User: The target is a polyketide cyclase from Pseudomonadota. The site is a stretch of beta sheet and adjoining loops where nonpolar side chains lie among charged ones. How can a binder cover the greasy parts while satisfying the polar groups around them?

Target sequence: MPVVEFNDVMDCEADRVWAVLSKFGELDKWHPAIAESRIVNEKPDGMVGCIRKLTLQDGGTLTEQLLSVDDRNRALSYKFVEAPLPLDNYVLSVRVTPVTREPKAFISWSASFDLQSPDPDKQYEKLMFDLIASGSDSLEQFLGK

Starting minibinder, 75 residues: SLEEIETDHGVLVRIIGEVKENNLFRFFKRRKLYFIVESGDEFVVVAGKDFEDWLEENFSEEVKEEILEKVKKVL

Folding the sequences together gives this model.
């Protein structure tokens, strides 16, 4: 079971970062690869179990279900429901933590998944790392203006 | 992340280095490192420049010295 981690520090307070991330259904507001994001299973946005349907800029689709939310520790997790990738049991977790004594936020992303077929060149670990890192950079740019 | 350190007192410390535009120095500047400290249910992130002072405020001298000694060995 591969695990991918990406960590970064943002010149933005943790509560501001969390306010954007915790709006699970509003991914299209800040993620440039997402053309449309909406909650599709009649649950309030941000309720555990809500499912977001993402329409990518290239026309592809992805659905993801919110698994956990911890507002106190600024953490959430979600899984793929339907994704155009040969991965099983994909779960992503993100946590946003204030850097002590500084007006900065530490963001930690972690994803785990099973491979449907052997991947000796680790192409999917690299792909997931690059996608997570690119998304995190986009979030930082959005928060900066 | 650069390294992970486990202490004898149930404290886990991870050292996180940020990629620098200037790679001329072998060691990260202290202000460019971040330390993730996990103890019990707590998860705290401390900038490298504040790390020793933060440890002094939050742990006994014995635990602080163990952490700093182990960090020194991997940096």
């Amino acid at each position: 079971m591969p695990v991918v981690e990406f960590n970064d520090v943002m010149d933005c307070e943790a509560d501001r970062v969390w306010a954007v991330l915790s709006k699970f259904g509003e991914l299209d507001k800040w993620h440039p690869a997402i053309a449309e994001s909406r909650i599709v299973n009649e649950k309030p946005d941000g309720m555990v179990g809500c499912i977001r349907k993402l329409t990518l800029q290239d026309g592809g689709t992805l659905t993801e279900q919110l698994l956990s939310v911890d507002d106190r520790n600024r953490a959430l997790s979600y899984k793929f429901v339907e994704a155009p990738l040969p991965l099983d049991n994909y779960v992503l977790s993100v946590r946003v933590t204030p850097v002590t004594r500084e007006p900065k936020a530490f963001i930690s992303w972690s994803a785990s998944f099973d491979l449907q077929s052997p991947d000796p060149d680790k192409q999917y670990e690299k792909l997931m790392f690059d996608l997570i890192a690119s998304g995190s950079d986009s979030l930082e740019q959005f928060l900066g203006k | 992340s650069l390294e992970e350190i486990e202490t004898d007192h149930g404290v886990l410390v991870r050292i996180i280095g940020e990629v620098k535009e200037n790679n001329l120095f072998r060691f990260f500047k202290r202000r460019k490192l971040y330390f993730i400290v996990e103890s019990g249910d707590e998860f705290v992130v401390v900038a490298g420049k504040d790390f020793e002072d933060w440890l002094e405020e939050n742990f006994s001298e014995e635990v602080k010295e163990e952490i700093l000694e182990k960090v020194k060995k991997v940096l």

Model: It has to fit closely and make up for the water it strips from polar groups. We can compare each variant with the working design, meaning the best so far. All structures and binding effects here are predictions, since none of these binders has been made or assayed.

User: What does V46R+E57V do to the binder? V46, on strand 4, grazes target T100, and E57, on helix 2, forms a salt bridge with target R101.

Model: The predicted effect is strongly negative, and no reliable binding pose emerges. Adding an arginine while removing an acid may be unfavorable near target R101, though the two effects cannot be separated.

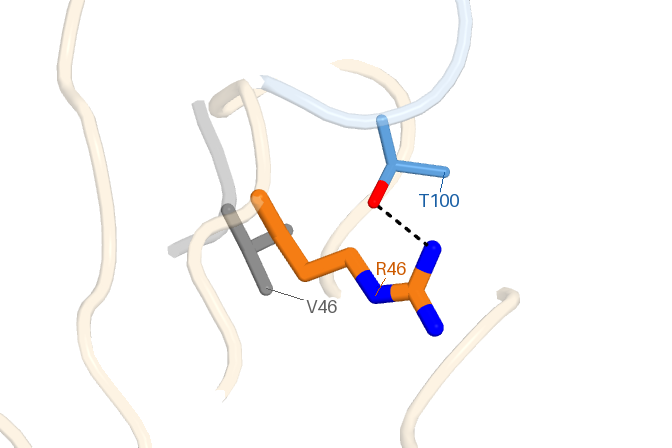
V46R near target T100, with the old side chain in gray, the new one in orange and the target in blue. These views use one predicted model apiece and draw its polar contacts as dashes; the discussion ignores those that don't recur across predictions.

User: And Y34P+F43W? Y34, on strand 3, rests against target V9 and V99, while F43, on strand 4, lies against target R95 and T97.

Model: Predicted affinity is much lower, and the binder cannot be placed with confidence. Proline lacks the backbone NH used in strand pairing, so it may disrupt the binder's sheet. The bulk of tryptophan could also contribute.

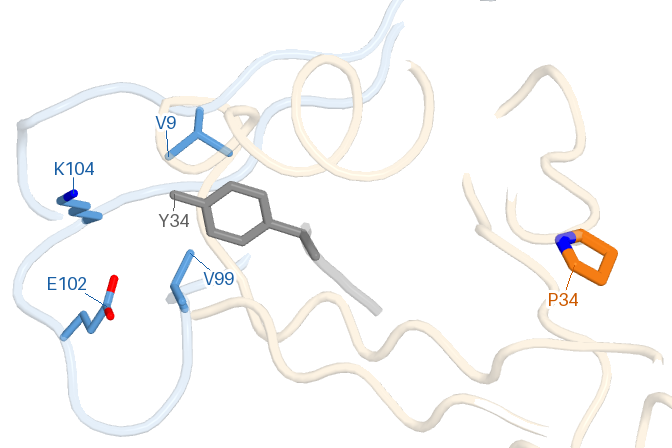
Y34P laid onto the earlier pose, with target V9, V99, E102 and K104.

User: What about Y34K+E57L, replacing that same ring beside target V9 and V99, and the acid paired with target R101?

Model: Again there is a large drop in predicted affinity, with no dependable pose. Losing a nonpolar contact and a salt bridge together is a plausible cause.

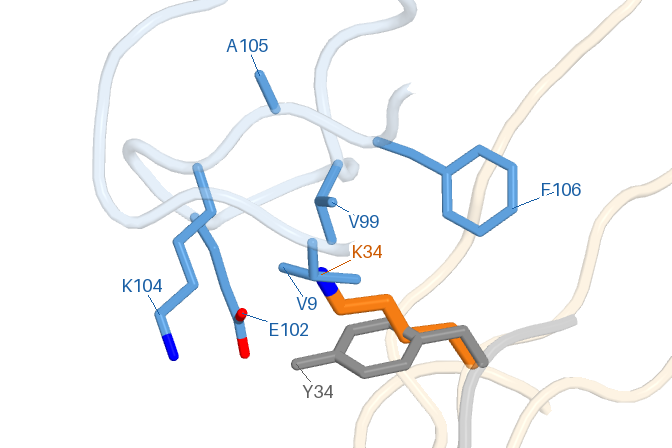
Y34K laid onto the earlier pose, near target V9, V99, K104 and F106.

User: How does K29H+F43K fare? K29, on strand 2, has no consistent target contact, and F43 touches target R95 and T97.

Model: The predicted effect is strongly positive, and this becomes the working design. H29 makes no lasting contact, while K43 lies against target R95 despite their like charges. On strand 1, binder V19 gains contact with target N7 and V9, binder K20 meets target F6, and binder E18 no longer sits close to the like charge of target D8. The edited residues' own contacts do not explain the gain, which may come from better seating of the sheet.

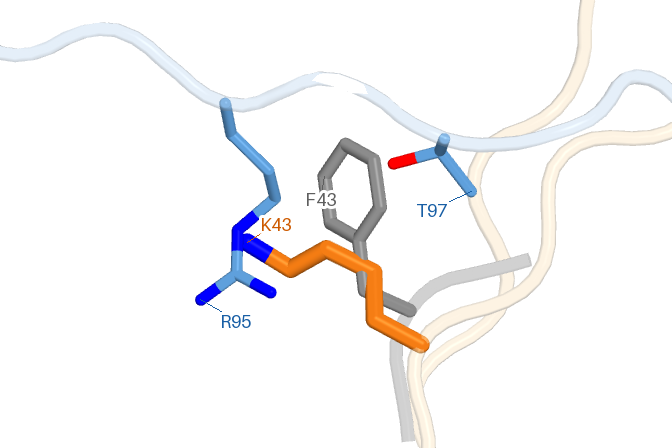
F43K with target R95 and T97.

User: What happens with H9R+D53E? H9 is in a loop with no regular target partner, and D53, on helix 2, only brushes target R101.

Model: Predicted affinity falls sharply. E53 forms a salt bridge with target R101, but binder V19 loses target N7, and binder K20 loses both target F6 and its backbone hydrogen bond to target N7. The loosened strand pairing may outweigh the new bridge.

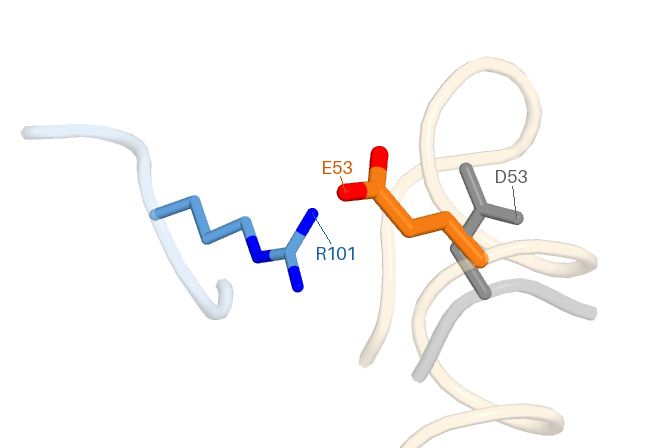
D53E with target R101.

User: And V19L+F25I? V19 touches target N7 and V9, and F25, on strand 2, touches target F6.

Model: This has a large negative predicted effect. The pose shifts, and neither new residue keeps hold of the target. Binder F27 reaches target N7, V9 and F106, while binder I16 and K20 lose contacts. Both edits stay nonpolar, so shape is the likelier problem.

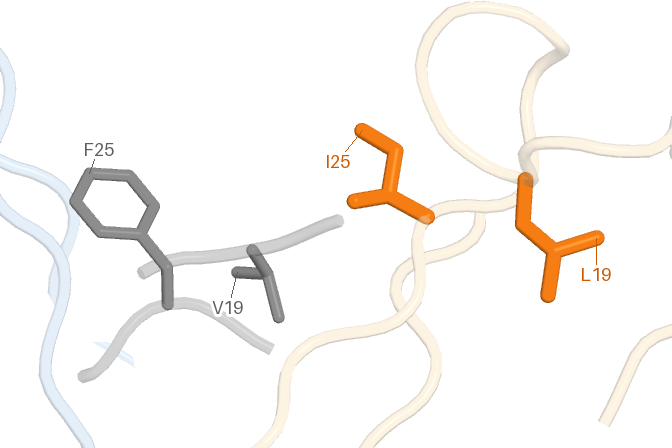
V19L+F25I with the old binder laid onto the new pose, and no target residue near enough to draw.

User: What of Y34L+I36Y, both on strand 3? In the working design, Y34 touches target V9, V99 and F106, and I36 also meets that phenylalanine.

Model: Predicted affinity is far lower, and the binder's placement is uncertain. Moving the aromatic bulk along the strand may spoil the fit to this nonpolar patch.

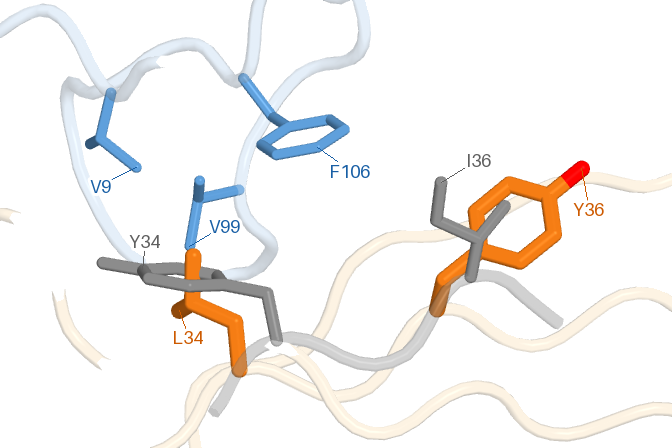
Y34L+I36Y with target V9, V99 and F106.

User: How about I15P+E18Q, on strand 1? I15 has no persistent target contact, and E18 makes a backbone hydrogen bond to target N7.

Model: The predicted effect is strongly negative. Q18 hydrogen-bonds to target D8, but binder V19 leaves target N7 and V9, and binder K20 loses its backbone pairing with target N7. Proline may distort the strand at a cost the new bond cannot repay.

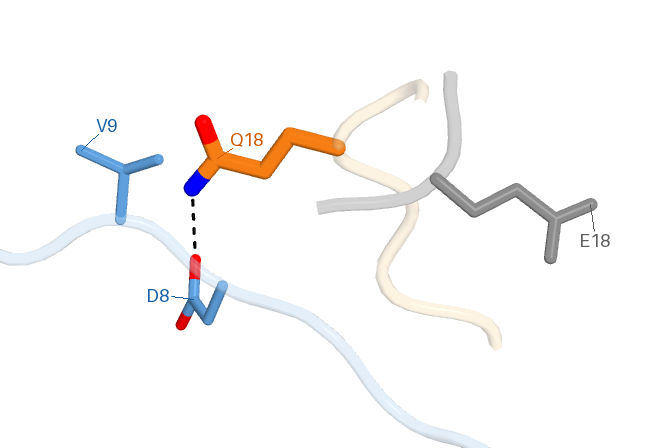
E18Q with target D8 and V9, the old binder laid onto the new pose.

User: What does R26Y+D53E do? R26, on strand 2, has no settled target contact, and D53 just reaches target R101.

Model: Predicted affinity is higher, so both edits join K29H+F43K in the working design. Y26 finds no stable partner, while the longer E53 lies along target R101 and forms a salt bridge with it. The pose also shifts: binder V11 pairs its backbone with target N7, and binder V13 touches that residue, as binder I16 and V19 let go of it. The bridge may help, but it also forms in H9R+D53E, so the accompanying edit and the pose probably matter.

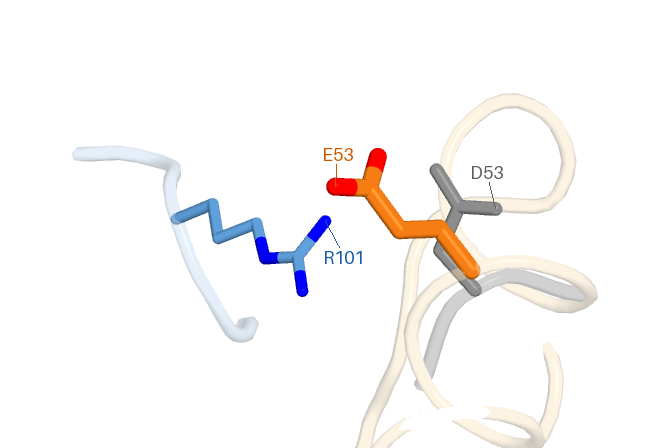
D53E with target R101, the old binder laid onto the new pose.

User: And V13S+K49H? V13, in a loop, now touches target N7 and F106. K49, on helix 2, has a salt bridge to target E102.

Model: The predicted effect is negative. S13 hydrogen-bonds to target E5 and H49 to target E102, while binder R30 loses its salt bridge with target D11. The new bonds seem a poor exchange for nonpolar contact and charge pairing.

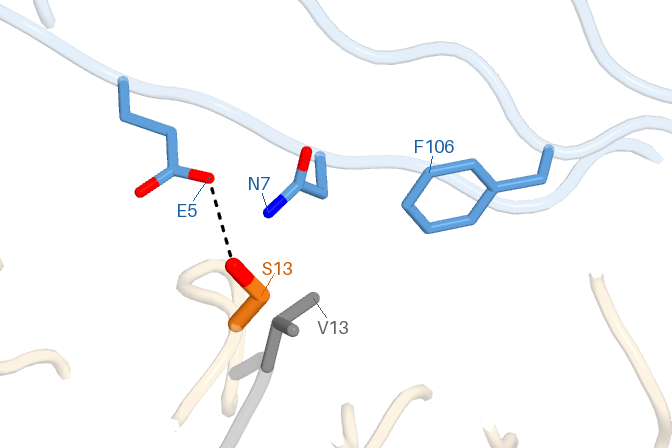
V13S with target E5, N7 and F106.

User: What about K49R+D50V? K49 pairs with target E102, while its neighbor D50 rests on target R101, close to the like charge of target E102.

Model: Predicted affinity is much lower. R49 keeps the salt bridge, but V50 hardly reaches target R101, and binder E53 no longer nestles against that arginine. Weaker contact there may outweigh any relief of repulsion.

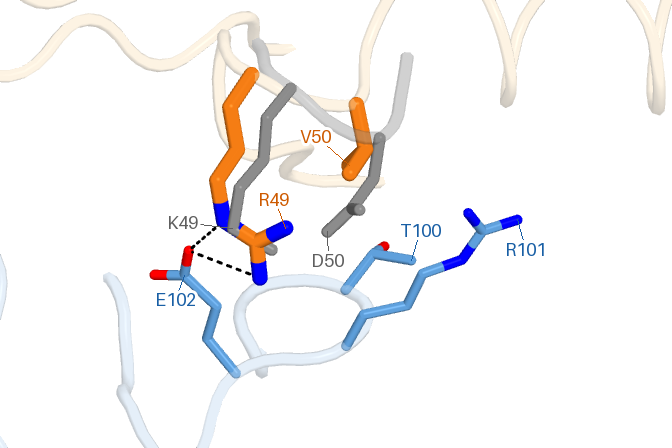
K49R+D50V with target T100, R101 and E102.

User: How does D41S+E57D compare? D41, in a loop, has a salt bridge to target R72 and a backbone hydrogen bond to target R95. E57 pairs with target R101.

Model: Predicted affinity is about the same, and the working design stays. S41 gives up the bridge but keeps the backbone bond, and D57 still pairs with target R101. The charge at binder position 41 appears dispensable.

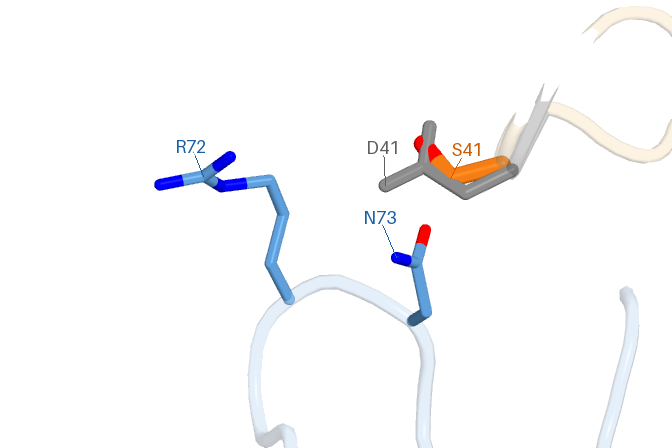
D41S with target R72 and N73.

User: And I36M+V45Y? I36 touches target F106. V45, on strand 4, sits against target T97, V99 and F106 and makes backbone hydrogen bonds with target T100.

Model: This pair lowers predicted affinity. Y45 keeps the valine's contacts, but M36 loses target F106, binder K43 leaves target R95 and F106, and binder D41 loses its backbone bond. The new side chains may nudge this part of the sheet away.

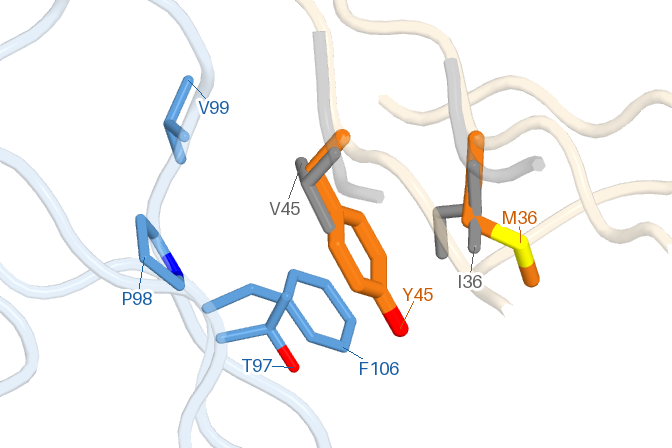
I36M+V45Y with target T97, P98, V99 and F106.

User: What happens with Y34F+V45A? Y34 now touches target V99 and hydrogen-bonds to target K104, and V45 covers target T97, V99 and F106.

Model: The predicted effect is large and negative. F34 touches target V9, V99 and K104 without the hydrogen bond. A45 retains the backbone bonds but loses target T97 and F106, and binder V11 and V13 release target N7. The missing hydroxyl, the smaller side chain at binder position 45, or both could be responsible.

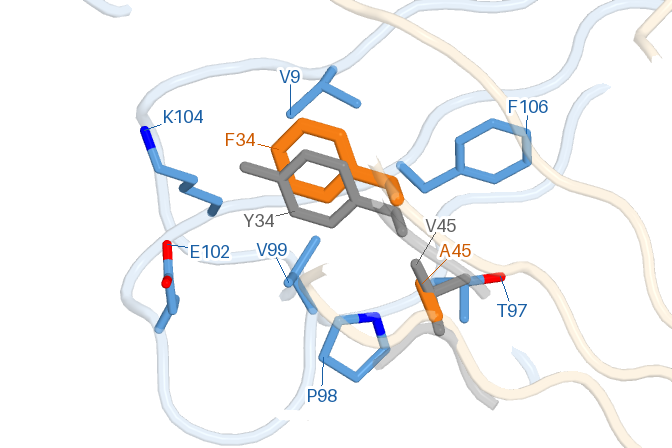
Y34F+V45A with target V9, T97, V99, K104 and F106.

User: What of H9E+D41H? H9 now lies against target F129, and D41 engages target R72 and R95.

Model: The predicted effect is roughly neutral, so neither edit is kept. E9 only skims target F6 and F129, and H41 keeps the backbone bond to target R95 without the salt bridge. Neither original side chain seems essential.

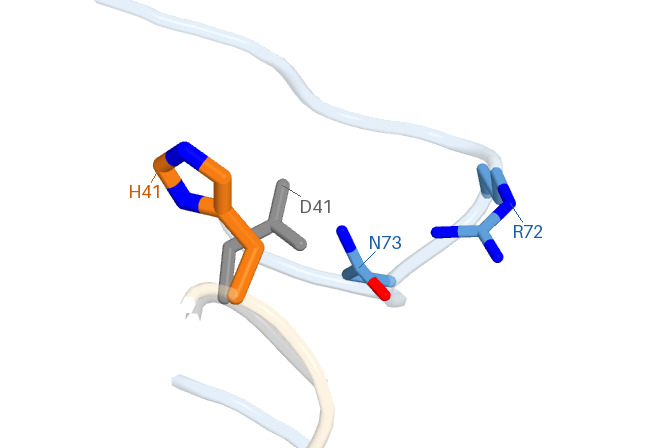
D41H with target R72 and N73.

User: And E42Q+E53R? E42, on strand 4, forms a salt bridge with target R72, as E53 does with target R101.

Model: Predicted affinity hardly changes, and the working design stands. Q42 lightly touches target R72, N73 and R95, R53 has no lasting contact, and binder D50 slips off target R101. The contacts do not explain why this costs so little, though exposed salt bridges often add little because water competes for the charges. It also cautions against crediting E53 alone for the earlier gain.

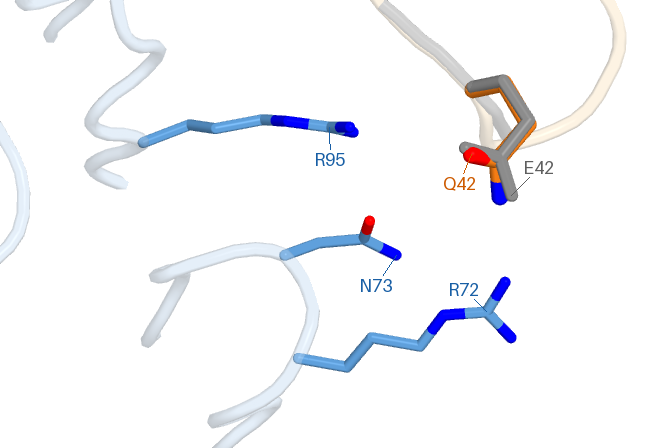
E42Q with target R72, N73 and R95.

User: How about I36M+D41L? I36 meets target F106, and D41 has its bridge to target R72 and backbone bond to target R95.

Model: Predicted affinity drops steeply. M36 does touch target F106 here, but L41 loses both interactions, and binder K43 comes away from target R95 and F106. Serine and histidine at binder position 41 keep the backbone bond and are tolerated, which suggests that the loop's seating matters more than its charge. Methionine may share the blame.

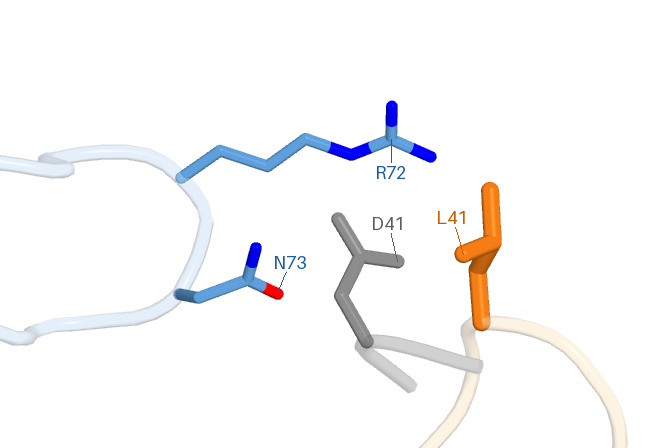
D41L with target R72 and N73.

User: What does V44L+V45H do on strand 4? V44 grazes target T97 and T100, while V45 contacts target T97, V99 and F106 and pairs with target T100.

Model: The predicted effect is negative. L44 settles against target R95 and T97, but H45 holds none of the valine's contacts, including the backbone bonds. Binder K43 loses its contacts too, and binder K49 its salt bridge. A polar ring probably fits this nonpolar spot poorly.

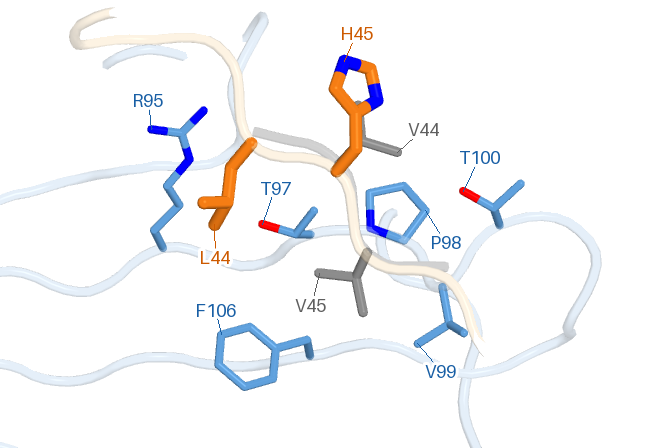
V44L+V45H with target R95, T97, V99, T100 and F106.

User: And H9L+V44H? H9 touches target F129, and V44 has only glancing contact with target T97 and T100.

Model: Predicted affinity is essentially unchanged, and the edits are not carried forward. L9 brushes target F6 and F129, and H44 scarcely meets target T97. Both positions appear peripheral in this pose.

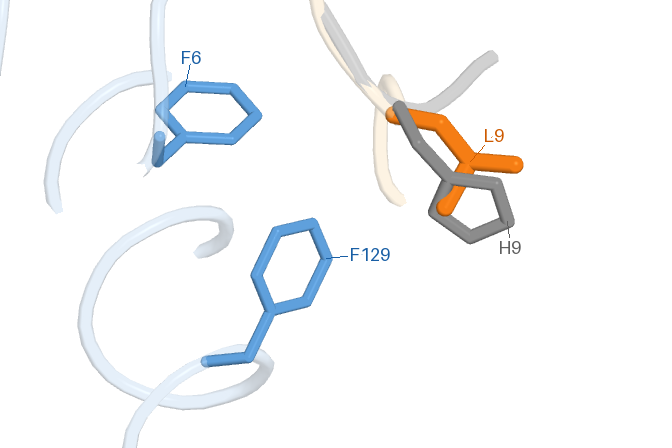
H9L with target F6 and F129.

User: Which design comes out best overall?

Model: It is the one carrying R26Y+K29H+F43K+D53E, with a confidently modelled interface and much higher predicted affinity than the start.

Its sequence is: SLEEIETDHGVLVRIIGEVKENNLFYFFHRRKLYFIVESGDEKVVVAGKDFEEWLEENFSEEVKEEILEKVKKVL

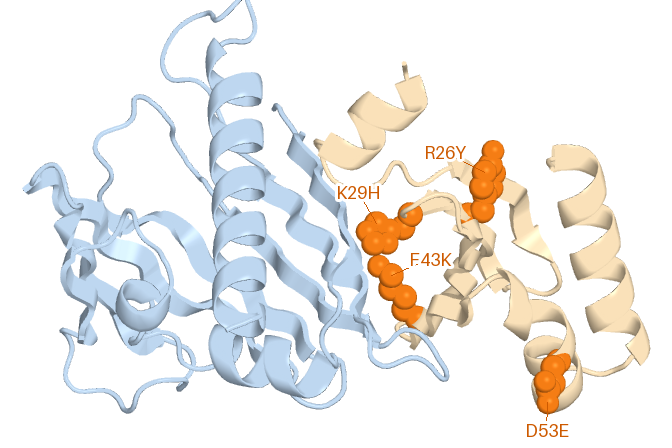
The whole final complex, with the target in pale blue, the binder in pale orange and the side chains that differ from the start as orange spheres.

User: So what does this target want from a binder?

Model: The predictions favor close nonpolar cover over target V9, V99 and F106, flanked by backbone hydrogen bonds. In the binder, that means a compact, branched valine at 45, isoleucine at 36 and tyrosine at 34, whose hydroxyl can reach target K104. Binder V13, F27 and H29 extend the cover, and binder K43 lies against target R95 and F106. The backbone bonds join binder V11, D41 and V45 to target N7, R95 and T100, respectively. Since the edits come in pairs, these individual preferences are inferences.

At the rim, the favored design offers the acids D50, E53 and E57 to target R101, and K49 to target E102. Some charge pairs look dispensable, and binder positions 9, 41, 42, 44 and 53 each tolerate certain replacements, while 57 accepts a shorter acid.

The predictions argue against proline in the binder's strands, shrinking or enlarging its V45, replacing its Y34 or I36, and swapping its acids at 41, 50 or 57 for aliphatic side chains. They also disfavor gaining a polar side-chain contact at the expense of nonpolar fit or backbone pairing.